Mutating a minibinder against adenylate kinase

The target was adenylate kinase from Nitrososphaerota: MIVVTGSPGTGKHSVSDVLSGMLGLPVLDINGIASGAGLAGPGGVDTDLLRGQVRGRDGIAVGHLAPYVVDDPEAAVILRRSPYELERVYGGRGYDRAKISENVAAEILGVVAYEALSRYGEAAVQVDSTGRTAQETAEAAGRCMDGAPGDEVDWLGMVHEAGDIGRFFA

The starting binder had 81 residues: SVEDILILLFALERFVDLLRALHRASKYKEPGAEEIFDEAREVLKRLQKIAGQGITLEDIKDVVKWVLSKIPTKNAFKGAD

A model of the two together, with the target as the first chain:
Amino acid sequence: MIVVTGSPGTGKHSVSDVLSGMLGLPVLDINGIASGAGLAGPGGVDTDLLRGQVRGRDGIAVGHLAPYVVDDPEAAVILRRSPYELERVYGGRGYDRAKISENVAAEILGVVAYEALSRYGEAAVQVDSTGRTAQETAEAAGRCMDGAPGDEVDWLGMVHEAGDIGRFFA
Amino acid sequence: SVEDILILLFALERFVDLLRALHRASKYKEPGAEEIFDEAREVLKRLQKIAGQGITLEDIKDVVKWVLSKIPTKNAFKGAD
Repeated sequence: MIVVTGSPGTGKHSVSDVLSGMLGLPVLDINGIASGAGLAGPGGVDTDLLRGQVRGRDGIAVGHLAPYVVDDPEAAVILRRSPYELERVYGGRGYDRAKISENVAAEILGVVAYEALSRYGEAAVQVDSTGRTAQETAEAAGRCMDGAPGDEVDWLGMVHEAGDIGRFFA
Repeated sequence: SVEDILILLFALERFVDLLRALHRASKYKEPGAEEIFDEAREVLKRLQKIAGQGITLEDIKDVVKWVLSKIPTKNAFKGAD
């Protein structure tokens, strides 16, 4: 099993579709599996039951919930994306200002990345999708699965150096 | 700057409050979670009081990791996927 995770707007599904073609593996959309099994509801998703739905399968498990339901991936790809690009992506999706602010801040703080890194350790690698196509990002991910180092991502430092802490967090 | 450090510490306090609200709305009630949220808020308030006493951006990164290590976060992006 390969995991592809990341904040909304980092290109998880587009990159997974390319990786699927490169590796000859099916895409396992974790949110779709949860909905199809009737496990998604207003109170959240029972990740123990969802884990049973994906156990023993082989593929590319995609979504922010994947780290909670895939225990021993061969590799975990954590997609990252510049907070400046994400603002534009979320604006183009029609997110209101509060939703934009919450999601951009979460990527700057590394919420999704930290959860995956904590669960997977050396099996996890970060891949920065900023300024890259889905093809370019998937190729970088493939190189990391073959032993290339992942990207170093420090959005908080970048935003601080740009004088933009107030922009994203005030 | 001290102003940036304070902005980040207040933002982290709001983030903890958001996570508490999400936890209260979820079916996954972690035993002792309210005490953990209270502790996180108290730590952030103490840091706000001493922000001018040499707290650095690297210290803020450590605080963020500590918050994320203590607090249930799996519902943070519930409506985003």

Every structure and every change in binding described here was predicted by computation, not measured.

The first candidate was K61I+L68H, both in the binder's third helix. K61 formed a salt bridge with target D154 and rested against L156, while L68 lay against target V111 and Y114. The variant was dropped, with far worse predicted binding. It could not be placed reliably on the target. Losing a charge pair and making a hydrophobic contact more polar could each have contributed.

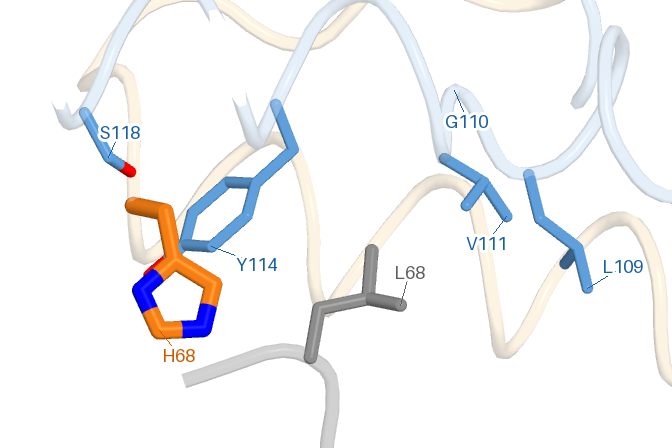
L68H, laid onto the parent's pose, with the old side chain in gray, the new one in orange and target residues including V111 and Y114 in blue. Here and below, any dashes link polar atoms that lie close in one sampled model; the text counts only contacts that most of the models share.

R14D reversed the charge of a residue in the binder's first helix that hydrogen-bonded to the backbone of target F169. Introduced into this binder, it was a large setback for predicted binding. The aspartate found no steady partner, and nearby I7 and L8 lost touch with target A170 and I165, respectively. Contacts gained elsewhere did not compensate. Arginine's reach and ability to donate hydrogen bonds probably mattered, since aspartate offers neither.

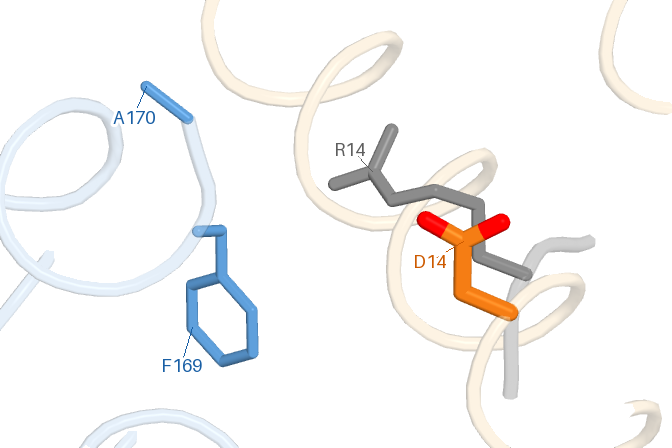
R14D beside target F169 and A170.

I60Y+A76P changed a third-helix residue that grazed target L156 and a residue in the binder's tail loop with no steady contact. The change seemed to do nothing for predicted binding, and the parent sequence was retained. Y60 settled against target L156 and P76 brushed target Y68, but contacts lost elsewhere may have offset these gains.

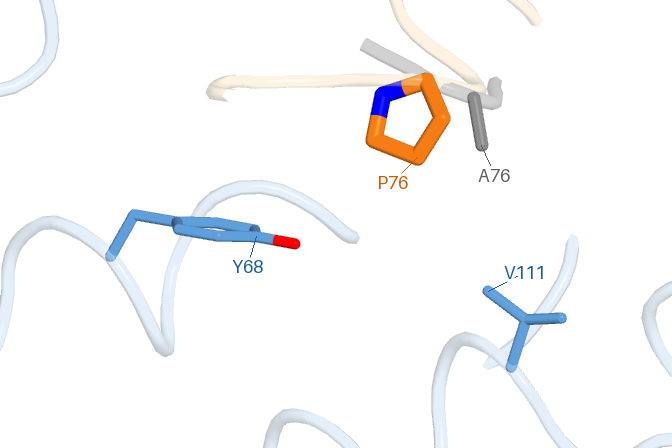
A76P near target Y68 and V111.

L8F enlarged a first-helix leucine nestled among target L156, I165 and F169. Compared with the parent sequence, it was predicted to reduce affinity sharply. The phenylalanine kept target L156 and F169 but traded I165 for L109, and binder K65 lost its contact with target Y114. The chemistry was still hydrophobic, so shape was the likelier problem: a broad, rigid ring may not fit where leucine does.

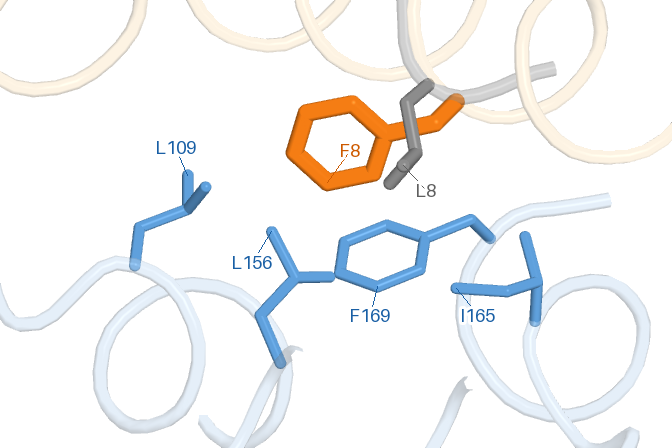
L8F among target L109, L156, I165 and F169.

D81L replaced the binder's terminal aspartate, which made a salt bridge with target K12 and hydrogen bonds to N31 and H64. The variant brought no predicted gain or loss and was set aside. The binder shifted on the target, and the leucine only grazed H64. Those polar bonds apparently added little net benefit, perhaps because water competes well for a flexible chain end.

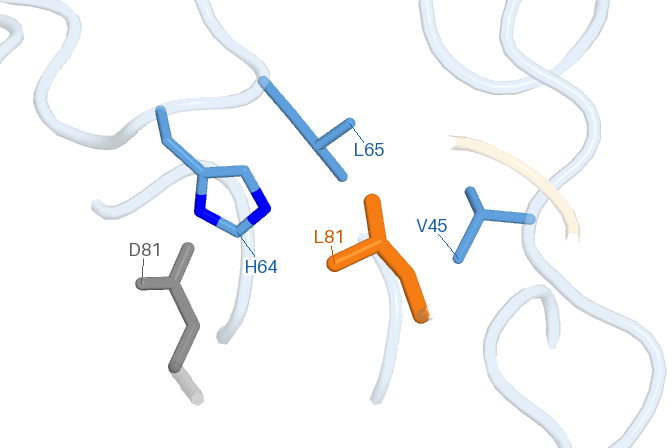
D81L near target V45, H64 and L65, with the parent laid onto the new pose.

L57N+F77S made two hydrophobic residues polar. L57, in the third helix, leaned on target L156 and H160, while F77, in the tail, sat among target P8, A106, V111 and V112. In this binder, the pair was a severe setback for modelled binding. No dependable arrangement of the complex emerged. Removing nonpolar surface from two separate patches was a plausible cause, though neither mutation could be blamed alone.

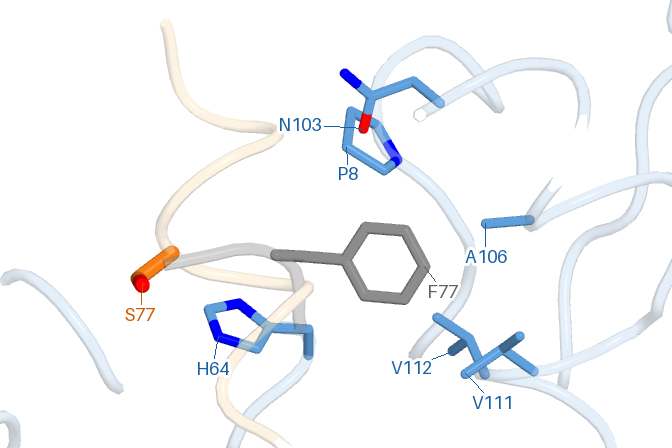
F77S, laid onto the parent's pose, amid target residues including P8, A106, V111 and V112.

V64A+S69M altered the third helix, where V64 touched target L109 and S69 skimmed target Y114. The change seemed to hurt predicted binding. A64 had no stable contact, and M69 only just reached target S118. Trimming the valine may have left a gap beside L109, although the methionine could also have played a part.

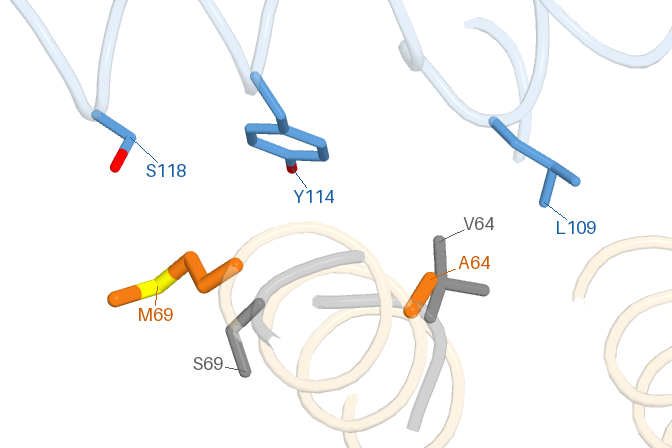
V64A+S69M with target L109, Y114 and S118.

T73N+A80Q changed the tail, where T73 hydrogen-bonded to target E115 and A80 rested on target P8. Compared with the parent sequence, it was predicted to preserve affinity, and it was not adopted. N73 lightly touched target Y68, and Q80 lay against target H64. These tail positions appeared able to exchange partners at little overall cost.

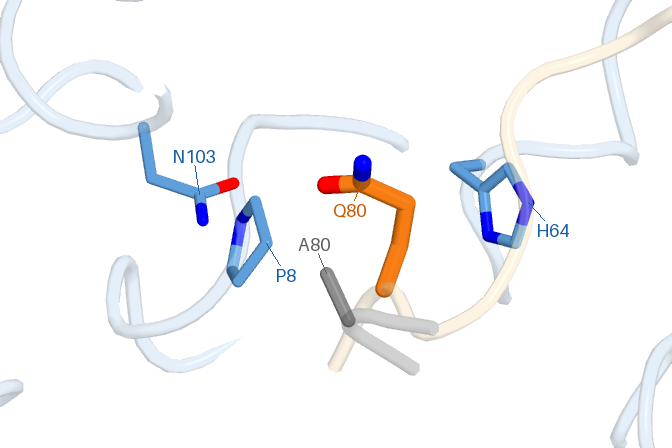
A80Q with target P8, H64 and N103.

L8Y+L57A changed two leucines that shared target L156, with L8 also meeting target I165 and F169, and L57 meeting target H160. The variant was predicted to bind far worse and was discarded. Its placement was too uncertain to assign contacts. The result agreed with L8F in suggesting that position 8 disfavors aromatic rings, but shortening L57 may have been costly too.

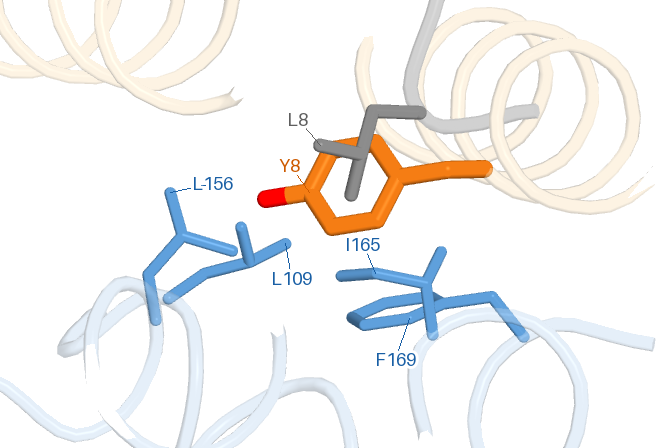
L8Y among target L109, L156, I165 and F169.

A11G+A80S replaced a first-helix alanine touching target F169 and the tail alanine touching target P8. Introduced together, the mutations improved predicted binding, and this candidate became the parent sequence. G11 only grazed F169, and S80 brushed target N31. Elsewhere, binder I7 gained target G166 and binder F15 gained target A106 and L109, while binder K65 lost target Y114. Removing a methyl group may have let the first helix settle closer, but neither mutation was tested alone.

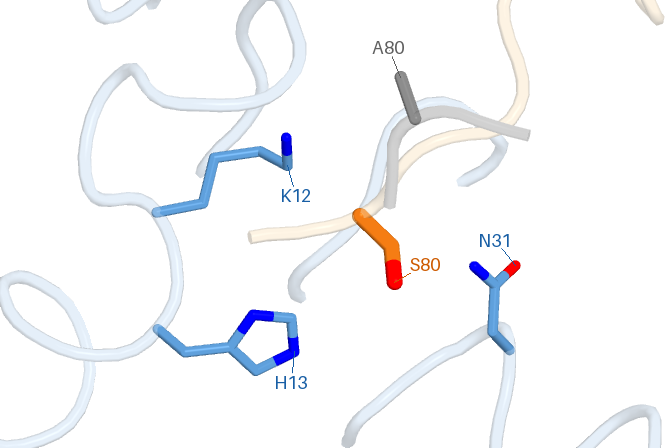
A80S near target K12, H13 and N31, with the parent laid onto the new pose.

A76L enlarged a tail alanine that had no consistent contact with the target. The change seemed to help predicted binding and was carried into the parent sequence. The leucine reached target V111, and neighboring contacts appeared too: binder F77 met target H64, and the backbone of binder S80 hydrogen-bonded to that histidine. Leucine probably extended the hydrophobic interface and steadied the tail, whereas the compact proline tried earlier had only brushed target Y68.

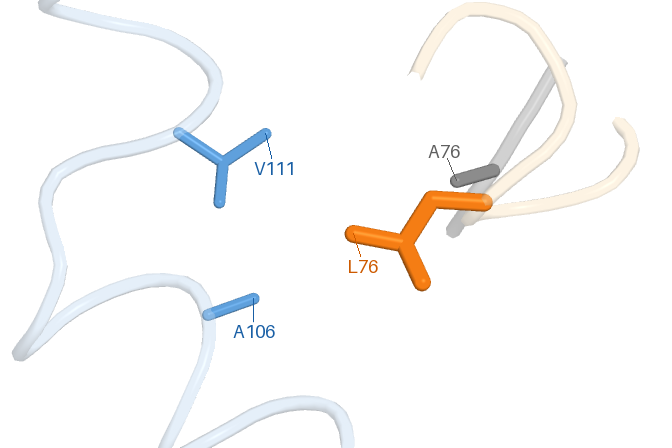
A76L beside target A106 and V111.

G52D+G79N replaced two loop glycines. G52 had no regular partner on the target, while the backbone of G79 hydrogen-bonded to target N31. Relative to the parent sequence, the pair was predicted to leave affinity about the same, and it was not kept. D52 made no steady contact, and N79 merely skimmed target K99. The tail lost backbone hydrogen bonds at S80 and D81, again suggesting that its tip contributed little.

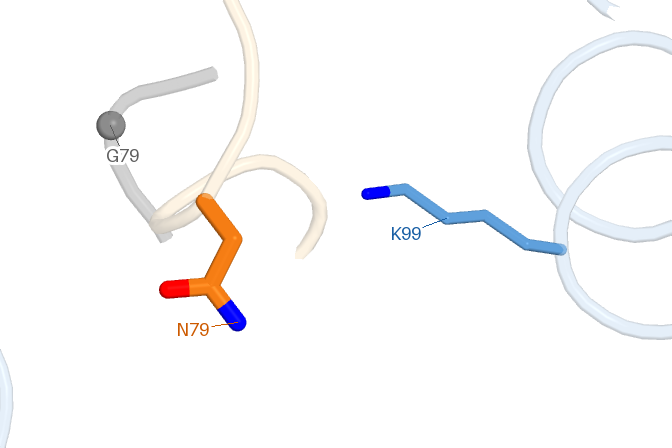
G79N near target K99, with the parent laid onto the new pose.

F10M+G79N changed the same glycine, bonded to target N31, along with a first-helix phenylalanine that had no steady target contact. The variant showed neither gain nor loss in computed binding, so the parent sequence stood. Neither new residue engaged the target consistently, which suggested that the bond to N31 was dispensable.

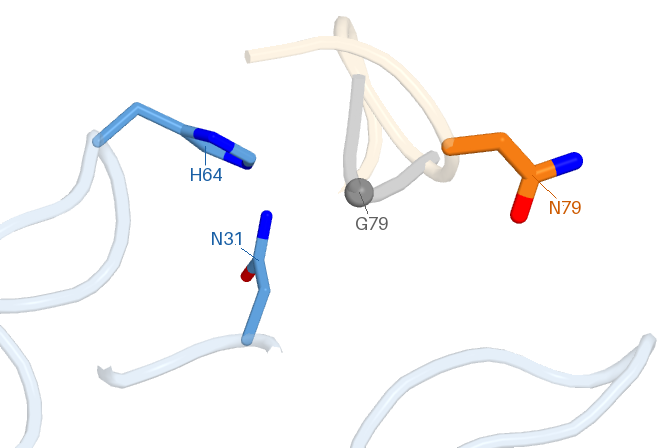
G79N with target N31 and H64.

K27F+V64D replaced a loop lysine that shared a backbone hydrogen bond with target G43, and the valine lying against target L109. Introduced into this binder, it was a major setback for predicted binding. The complex had no reliable geometry. Burying a charge beside leucine is usually expensive, and the earlier V64A candidate also pointed to a need for nonpolar bulk there, though K27F could not be excluded as a cause.

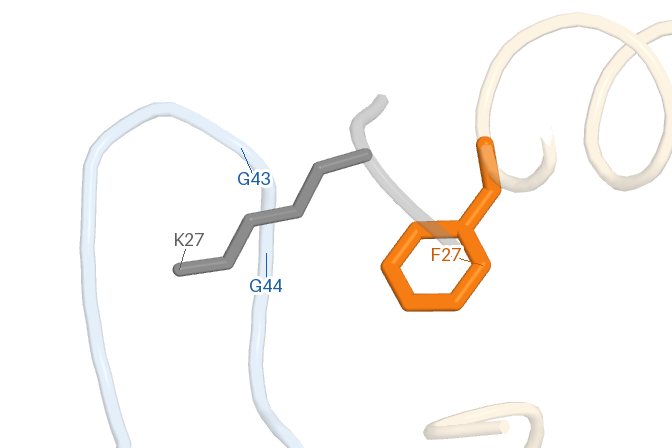
K27F, laid onto the parent's pose, beside target G43 and G44.

L57T+L68I changed two third-helix leucines, the first against target L156 and H160 and the second against target V111 and Y114. The change seemed to hurt predicted binding badly. No trustworthy placement was found, so contacts could not explain the loss. Threonine and isoleucine both branch close to the backbone, which may have disturbed the helix or its fit, and threonine also offers less nonpolar surface.

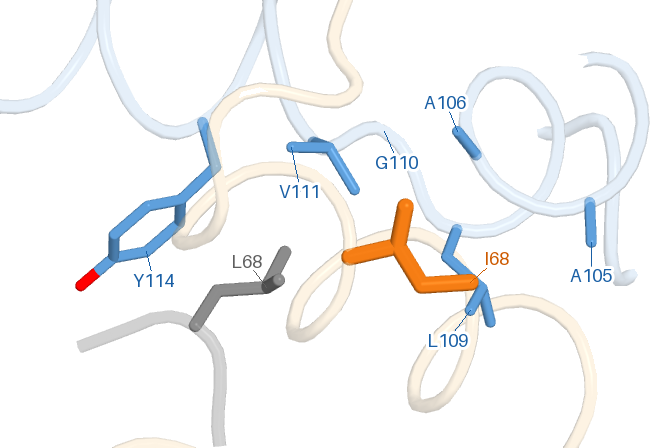
L68I, laid onto the parent's pose, with target residues including L109, V111 and Y114.

F77T removed the tail's aromatic ring from among target P8, H64, N103, A106 and V112. Compared with the parent sequence, it was predicted to reduce affinity. The threonine retained only H64, and a hydrogen bond gained between binder T73 and target E115 did not make up the difference. A small polar side chain probably left this pocket underfilled, consistent with the earlier candidate containing F77S.

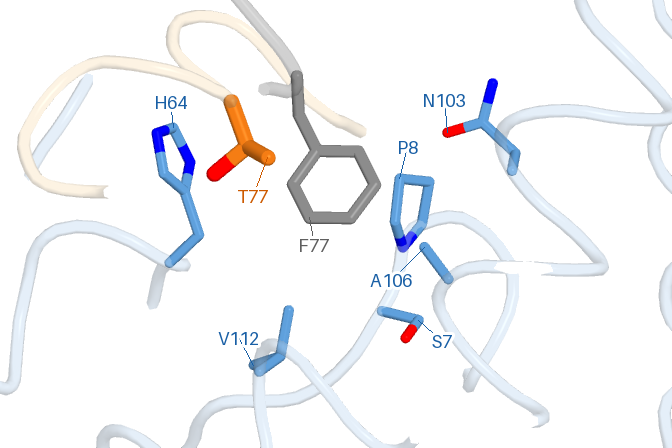
F77T amid target residues including P8, H64, N103, A106 and V112.

The best design carried A11G+A80S+A76L and was predicted to bind far better than the starting sequence, with a confidently modelled interface: SVEDILILLFGLERFVDLLRALHRASKYKEPGAEEIFDEAREVLKRLQKIAGQGITLEDIKDVVKWVLSKIPTKNLFKGSD

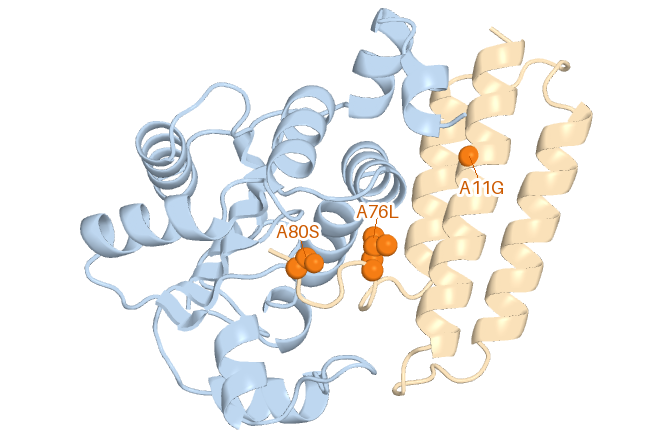
The whole final complex, with the target in pale blue, the binder in pale orange and the side chains changed by A11G+A80S+A76L as orange spheres.

Against this target, the predictions favored closely fitted hydrophobic side chains. Binder I7, L8 and L57 covered the patch formed by target L156, H160, I165 and F169, while binder F15, V64 and L68 covered target L109, V111 and Y114. Single mutations gave the clearest preferences: leucine over phenylalanine at position 8, arginine at 14 to reach the backbone of target F169, leucine at 76 to meet target V111, and phenylalanine at 77 to fill the pocket around target P8 and V112.

Paired mutations supported, less directly, keeping binder L57, V64, L68 and the salt bridge from K61 to target D154, and using glycine at 11 together with serine at 80. Polar contacts at binder positions 73, 79 and 81 appeared replaceable. The predictions favored avoiding aromatic rings at position 8, a negative charge at 14, and smaller, more polar or differently branched side chains at the hydrophobic positions 57, 64, 68 and 77.